# An antibody Fv against a YkuS family protein

The binder, an antibody Fv, covered a hydrophobic patch and a neighboring, more polar stretch of helix and loop on a YkuS family protein from Syntrophomonadaceae. All structures and binding outcomes were predicted, and none was measured.

Target: MNKTVAVENNLAPIKDYLLDQGCQVIDVESAQDTRVDAVVISGSSKDLLGMQDVLINAPVIDARGKTPSEVWDNIMRY

Starting Fv: VH: EVKLEESGGGLVQPGGSMKLSCVASGIDFSDYWSSWVRQSPEKGLEWVAEIEIEDYDYATHYAASVKGRFTISRDDSKSSVYLQMNNLRPEDTGIYYCTTLQSSRGLKYYWGQGTSLTVSS VL: DIVLTQSPASLAVSLGQRATISCRASESVRKYFVQKLNWFQQRPGQPPKLLIYAASVLASGVPARFSGSGSGTDFSLNIHPMEEDDTAMYFCQQTRSDSWTFGGGTKLEIK

A model of the two together, with the target as the first chain:
Amino acid sequence: MNKTVAVENNLAPIKDYLLDQGCQVIDVESAQDTRVDAVVISGSSKDLLGMQDVLINAPVIDARGKTPSEVWDNIMRY
Amino acid sequence: EVKLEESGGGLVQPGGSMKLSCVASGIDFSDYWSSWVRQSPEKGLEWVAEIEIEDYDYATHYAASVKGRFTISRDDSKSSVYLQMNNLRPEDTGIYYCTTLQSSRGLKYYWGQGTSLTVSS
Amino acid sequence: DIVLTQSPASLAVSLGQRATISCRASESVRKYFVQKLNWFQQRPGQPPKLLIYAASVLASGVPARFSGSGSGTDFSLNIHPMEEDDTAMYFCQQTRSDSWTFGGGTKLEIK
Repeated sequence: MNKTVAVENNLAPIKDYLLDQGCQVIDVESAQDTRVDAVVISGSSKDLLGMQDVLINAPVIDARGKTPSEVWDNIMRY
Repeated sequence: EVKLEESGGGLVQPGGSMKLSCVASGIDFSDYWSSWVRQSPEKGLEWVAEIEIEDYDYATHYAASVKGRFTISRDDSKSSVYLQMNNLRPEDTGIYYCTTLQSSRGLKYYWGQGTSLTVSS
Repeated sequence: DIVLTQSPASLAVSLGQRATISCRASESVRKYFVQKLNWFQQRPGQPPKLLIYAASVLASGVPARFSGSGSGTDFSLNIHPMEEDDTAMYFCQQTRSDSWTFGGGTKLEIK
């Protein structure tokens, strides 16, 4: 497992799960400057505005209402 | 063609109530957030309220100036969004625009033509 | 609330020349890695129309002569070449905070 995933700081259970899967976990603010395989936020509707159109090479995944394993499943689809 | 058509504006006395309606066509409204934005010469453009789609539990947010007095709601089966306005004040006078927004498929941000509200004694 | 200050308040530009409109925010409008700043055009008697979002991304159907730049607190809208149909009010909007705000507007007209 060599995926790099940017995760919002307040999503500790998801960060821990992804680290256990062998991912590199970085801060969301670093996603623009570092190649990432996915970006995970706990988004409000306002937080999602423009993100997918700015981030060309990776999906933005909303963690709201998802378990860490569901987030992982979404990352693995890409 | 996307169209947002507002209605329900008019003249009302301070302390009164009014309900604005907006009907959307040319989009699948259930996929679009909706909001109300008002415009007056004194304050310019002001965001008033928003309502989320079903995936976000239809969550609502309000500007501080209207919180507790205004209620936004939607009916996806009628492609409609509403703004119930209670305890109206002269400062609420303006043109009220219905807007819809979708960001998951590019930013689609549409505005209606507006409906005029005048709060005056 | 994040205060957006536009300058100039009014601008006259000759046909074919460049128009530049500034928007300054009282605090950063960056959230995550996105500049949460939009630009709108409002022609007389019409609602605002989206031109630019995320500071620099051109909205669908908007001509390439419109462009946006900037980050953090300082942003610009550029129109080049200026055309007659560009006579309008222009507004910036921030969506960084829960309380969205707009700039006071810039009136742009043909010199």

Residues are numbered sequentially along each chain. Each step was built on, and compared with, the best design so far, called the reference.

## CDR-L1 at the hydrophobic patch

Step 1 tested light-chain F33H, where the phenylalanine lay against target V28, A31, V39, M51, V54 and L55. The interface was predicted to become weaker, and the mutation was dropped. No reliable pose emerged, but histidine was probably too polar for these greasy surroundings.

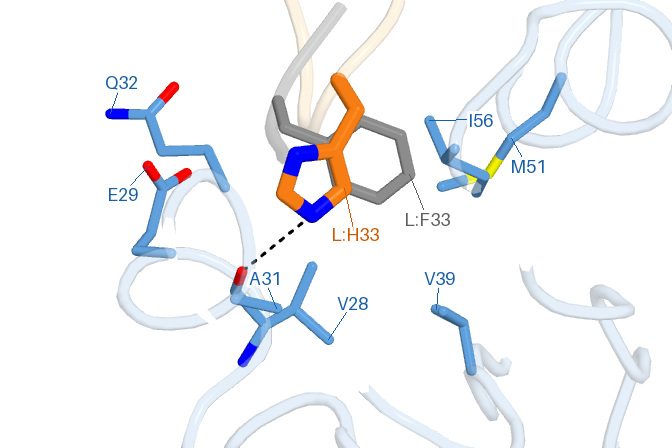
Light-chain F33H near target V28, V39 and M51, with the old side chain gray, the new one orange and target residues blue. Only one of the repeated predictions is pictured each time, with dashes for its possible hydrogen bonds; only those that persist from model to model count as bonds in the text.

Step 2 tested light-chain Y32H. The tyrosine hydrogen-bonded to target E8 and touched V28, I41, D47 and M51. Predicted affinity was roughly maintained, and the reference stood. Histidine lost the hydrogen bond and the D47 contact but kept the remaining packing, suggesting that the ring mattered more than the hydroxyl.

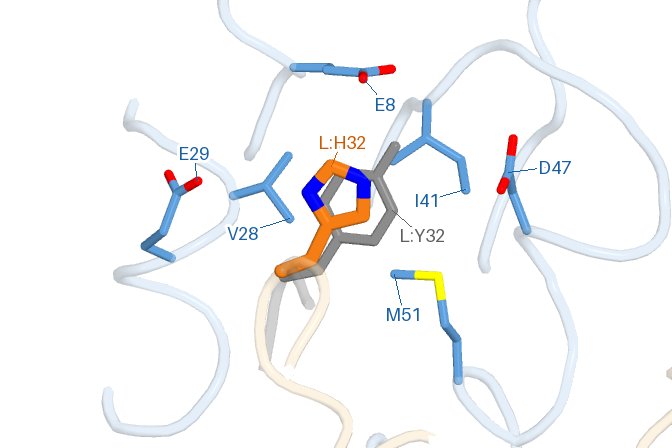
Light-chain Y32H beside target E8, V28, I41 and M51.

## CDR-H2, CDR-H3 and the adjoining CDR-L1

Step 3 combined heavy-chain Y56V with light-chain K36R. The tyrosine touched target S44, S45 and R64 and hydrogen-bonded to D62, while the lysine bonded to the backbone of target D47 and L49. Modeling suggested that the binder gained affinity, and this design became the reference. Valine touched only R64, whereas arginine kept both backbone bonds and also leaned against D47. Light-chain R30 gained a hydrogen bond to target Q32. The step could not separate the two mutations' effects.

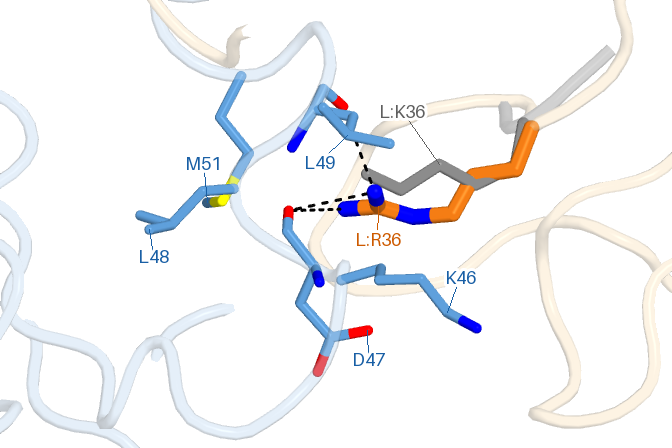
Light-chain K36R with target K46, D47 and L49.

Step 4 paired heavy-chain L107F with light-chain F33E, replacing residues that touched target L49 and the hydrophobic patch, respectively. The modeled interface weakened, and neither was kept. F107 still met L49, but E33 only grazed target V28, E29 and Q32. A charge in the patch was the likelier cause.

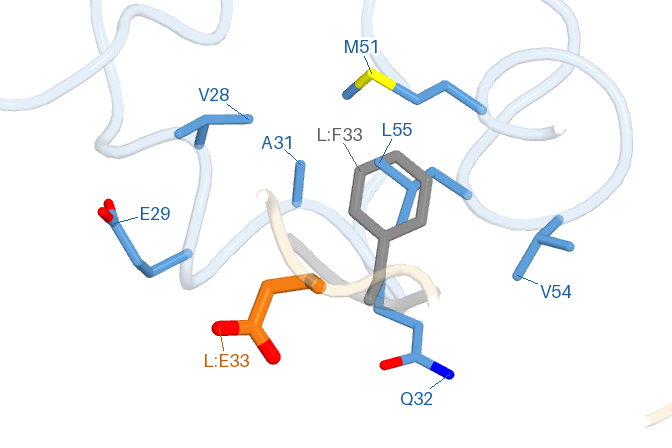
Light-chain F33E near target V28, E29, Q32 and M51.

## Light-chain contacts around the patch

Step 5 tested light-chain R30Q. The arginine formed a salt bridge with target E29 and a hydrogen bond with Q32. Predicted affinity decreased, so arginine stayed. Glutamine made no lasting contact, apparently replacing neither interaction.

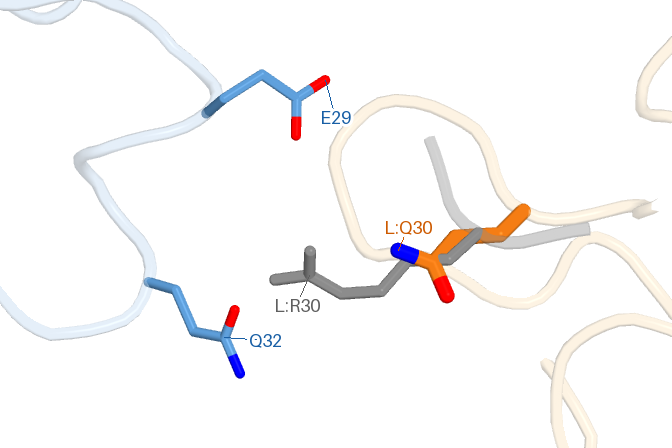
Light-chain R30Q beside target E29 and Q32.

Step 6 tested light-chain V34L/Y53R. The valine touched target M51 and V54, and the framework tyrosine lay against and hydrogen-bonded to target D53. Modeling suggested a loss of affinity, and the pair was discarded. Leucine added target G50 and arginine formed a salt bridge with D53, but heavy-chain S103 and L107 lost their packing against target L49. The local gains may have displaced CDR-H3.

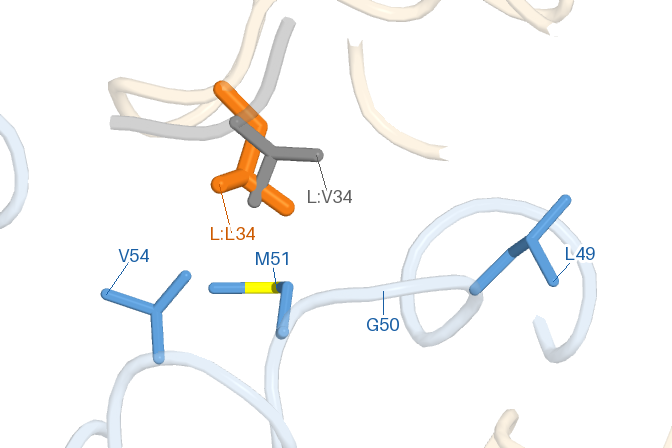
Light-chain V34L with target G50, M51 and V54.

Step 7 tested light-chain R30Y, again replacing the arginine that engaged target E29 and Q32. The interface was predicted to become stronger, and this design became the reference. Tyrosine gave up both polar interactions and rested against Q32. Its broad ring may have suited this rim better than a flexible, charged side chain.

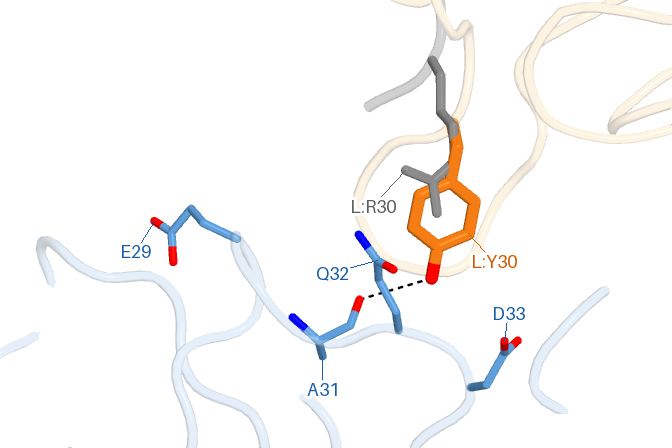
Light-chain R30Y beside target E29, A31 and Q32.

Step 8 replaced that ring on target Q32 through light-chain Y30K. Computed affinity decreased, and tyrosine was retained. Lysine found no stable partner, so positive charge alone seemed insufficient here.

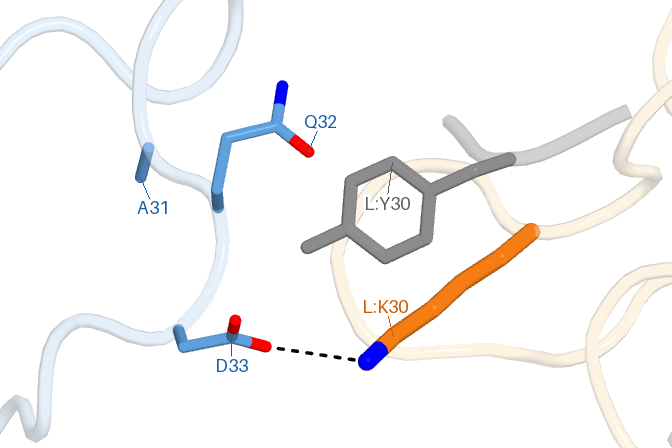
Light-chain Y30K near target A31, Q32 and D33.

## CDR-H2 at the polar edge

Step 9 tested heavy-chain D55S/V56Y. The aspartate formed a salt bridge with target R64, and the valine by then touched target S44. Modeling suggested that the binder gained affinity, and this design became the reference. S55 bonded to R64 through its backbone, while the restored tyrosine again covered S44, S45 and R64 and hydrogen-bonded to target D62. That broader coverage plausibly helped, although neither mutation was isolated.

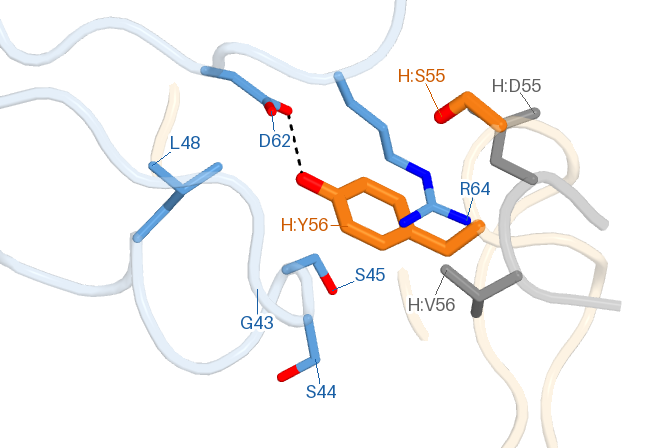
Heavy-chain D55S/V56Y with target S44, S45, D62 and R64.

## Across the heavy-chain and light-chain loops

Step 10 combined heavy-chain Q102H with light-chain V34M. The glutamine had no consistent contact, and the valine touched target M51. The predicted interface became neither stronger nor weaker, and the reference stood. Histidine brushed target L49 and methionine added G50 and V54, but light-chain Y30 and R36 lost bonds to the target backbone. Gains and losses may have canceled.

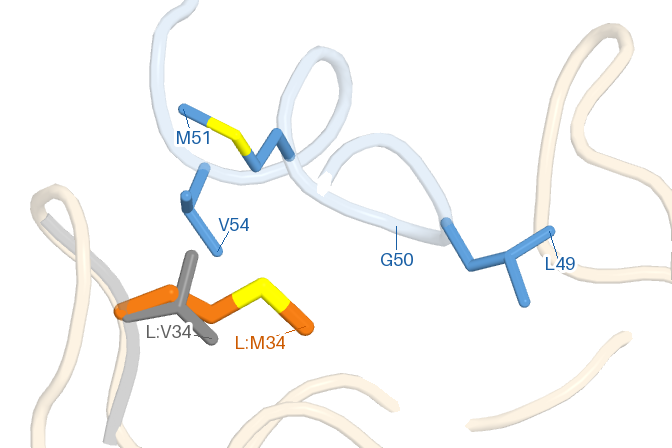
Light-chain V34M with target G50, M51 and V54.

Step 11 paired heavy-chain Y56P with light-chain F33L. The tyrosine spanned target S44, S45, D62 and R64, and the phenylalanine touched target A6, V28, A31, V36, V39 and L55. Predicted affinity fell sharply, and both were rejected. Proline scarcely reached R64, leucine kept only A31 and L55, and heavy-chain E52 lost a bond to S45. Losing either ring could have been costly.

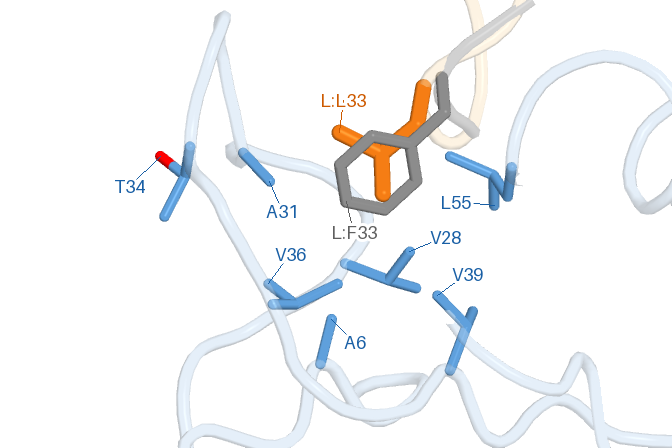
Light-chain F33L near target A6, V28, A31, V39 and L55.

Step 12 combined heavy-chain E52Q with light-chain V34R. The glutamate hydrogen-bonded to the side chain and backbone of target S45, and the valine touched target M51. Modeling suggested a large loss of affinity, and the reference was unchanged. With no dependable pose, the cause remained uncertain. Arginine may have fitted poorly beside M51, or glutamine may have held S45 less well.

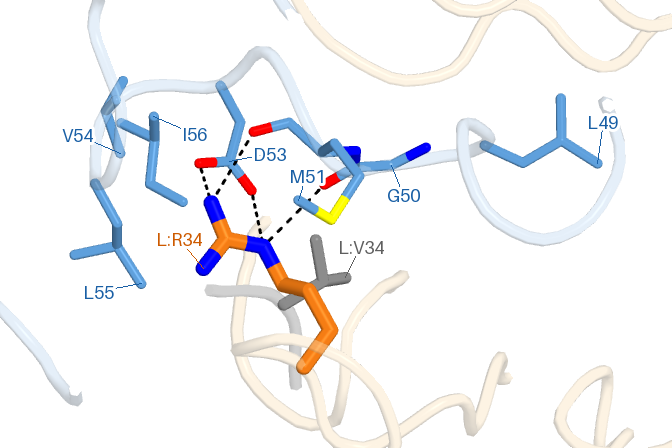
Light-chain V34R near target M51, D53 and V54.

## CDR-L1 and CDR-L3

Step 13 tested light-chain R36K. The arginine lay against target D47 and bonded to the backbone of K46, D47 and L49. The interface was predicted to weaken, so arginine stayed. Lysine lost the K46 bond and the D47 packing, and light-chain Y30 lost its bond to the target A31 backbone. The wider guanidinium group probably reached more backbone carbonyls, supporting a role for K36R in step 3.

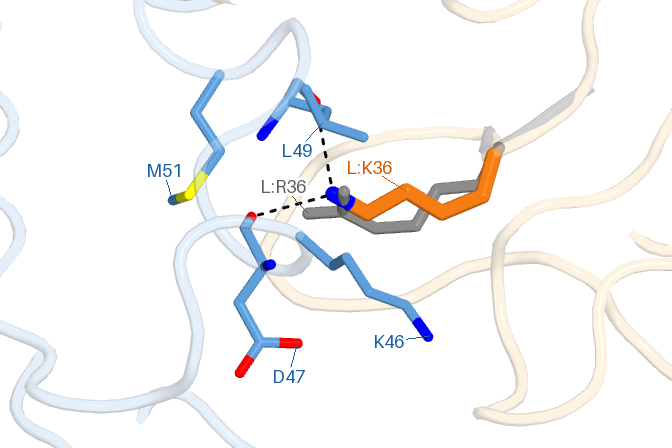
Light-chain R36K with target K46, D47 and L49.

Step 14 tested light-chain Y32I/F33M, replacing the tyrosine bonded to target E8 and the phenylalanine in the patch. Computed affinity decreased steeply, and the pair was dropped. Isoleucine lost target E8, E29 and I41, and methionine lost target A6 and V36. Hydrophobicity without aromatic shape appeared inadequate, though the two effects were not separated.

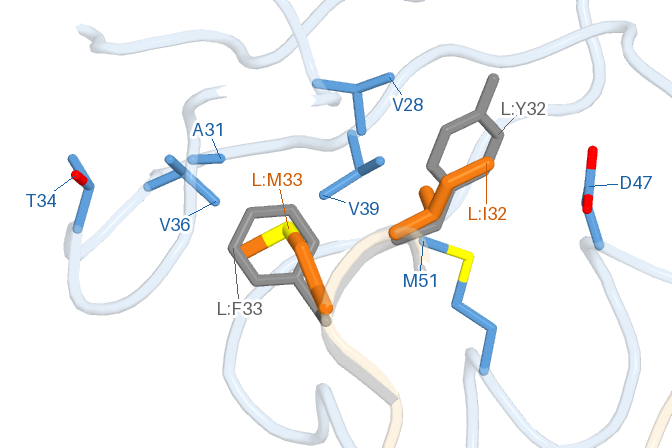
Light-chain Y32I/F33M with target V28, V36, V39 and M51.

Step 15 tested light-chain Y30T/D98H. The tyrosine rested on target Q32 and bonded to the A31 backbone, while the aspartate's backbone bonded to target K46. Modeling suggested that the binder lost much affinity, and neither was kept. Threonine made only marginal contact with Q32, and histidine preserved the backbone bond. The missing ring may have been responsible, as may the removal of negative charge near K46.

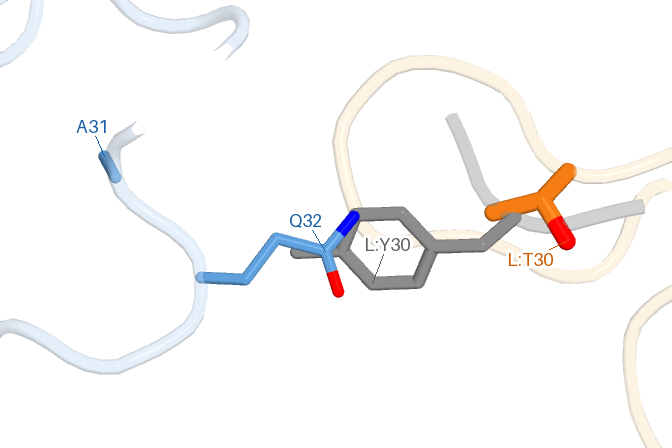
Light-chain Y30T beside target A31 and Q32.

## The resulting interface

The best design came from step 9 and differed from the start by heavy-chain D55S and light-chain R30Y/K36R. It was predicted to bind far better than the start, with moderate confidence in the modeled interface.

Final Fv: VH: EVKLEESGGGLVQPGGSMKLSCVASGIDFSDYWSSWVRQSPEKGLEWVAEIEIESYDYATHYAASVKGRFTISRDDSKSSVYLQMNNLRPEDTGIYYCTTLQSSRGLKYYWGQGTSLTVSS VL: DIVLTQSPASLAVSLGQRATISCRASESVYKYFVQRLNWFQQRPGQPPKLLIYAASVLASGVPARFSGSGSGTDFSLNIHPMEEDDTAMYFCQQTRSDSWTFGGGTKLEIK

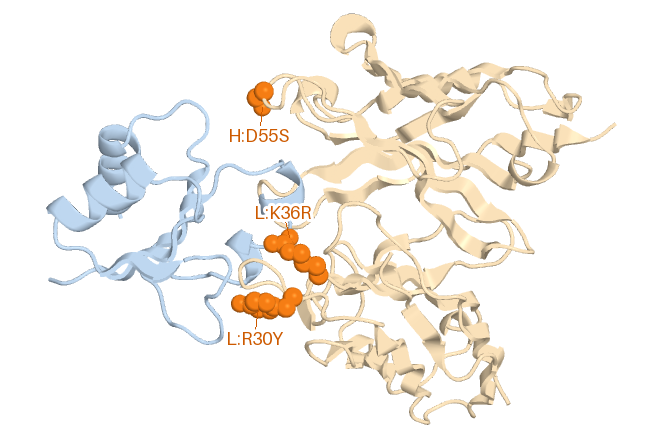
The final complex, with the target pale blue, the binder pale orange and side chains that differ from the start as orange spheres.

The predictions favored phenylalanine at light-chain 33 to fill the patch around target V28, V39 and L55, with a ring, tyrosine or histidine, at light-chain 32. They preferred tyrosine at light-chain 30 against target Q32 and arginine at light-chain 36 along the backbone of target K46, D47 and L49.

On the heavy chain, the favored design placed S55 and Y56 by target R64 and E52 at target S45. Heavy-chain W33 and E50 and light-chain W100 enclosed target K46, although these three were never varied.

The predictions argued against polar or smaller residues in the patch and against glutamine or lysine at light-chain 30. Larger side chains at light-chain 34, tried only alongside other mutations, brought no predicted gain.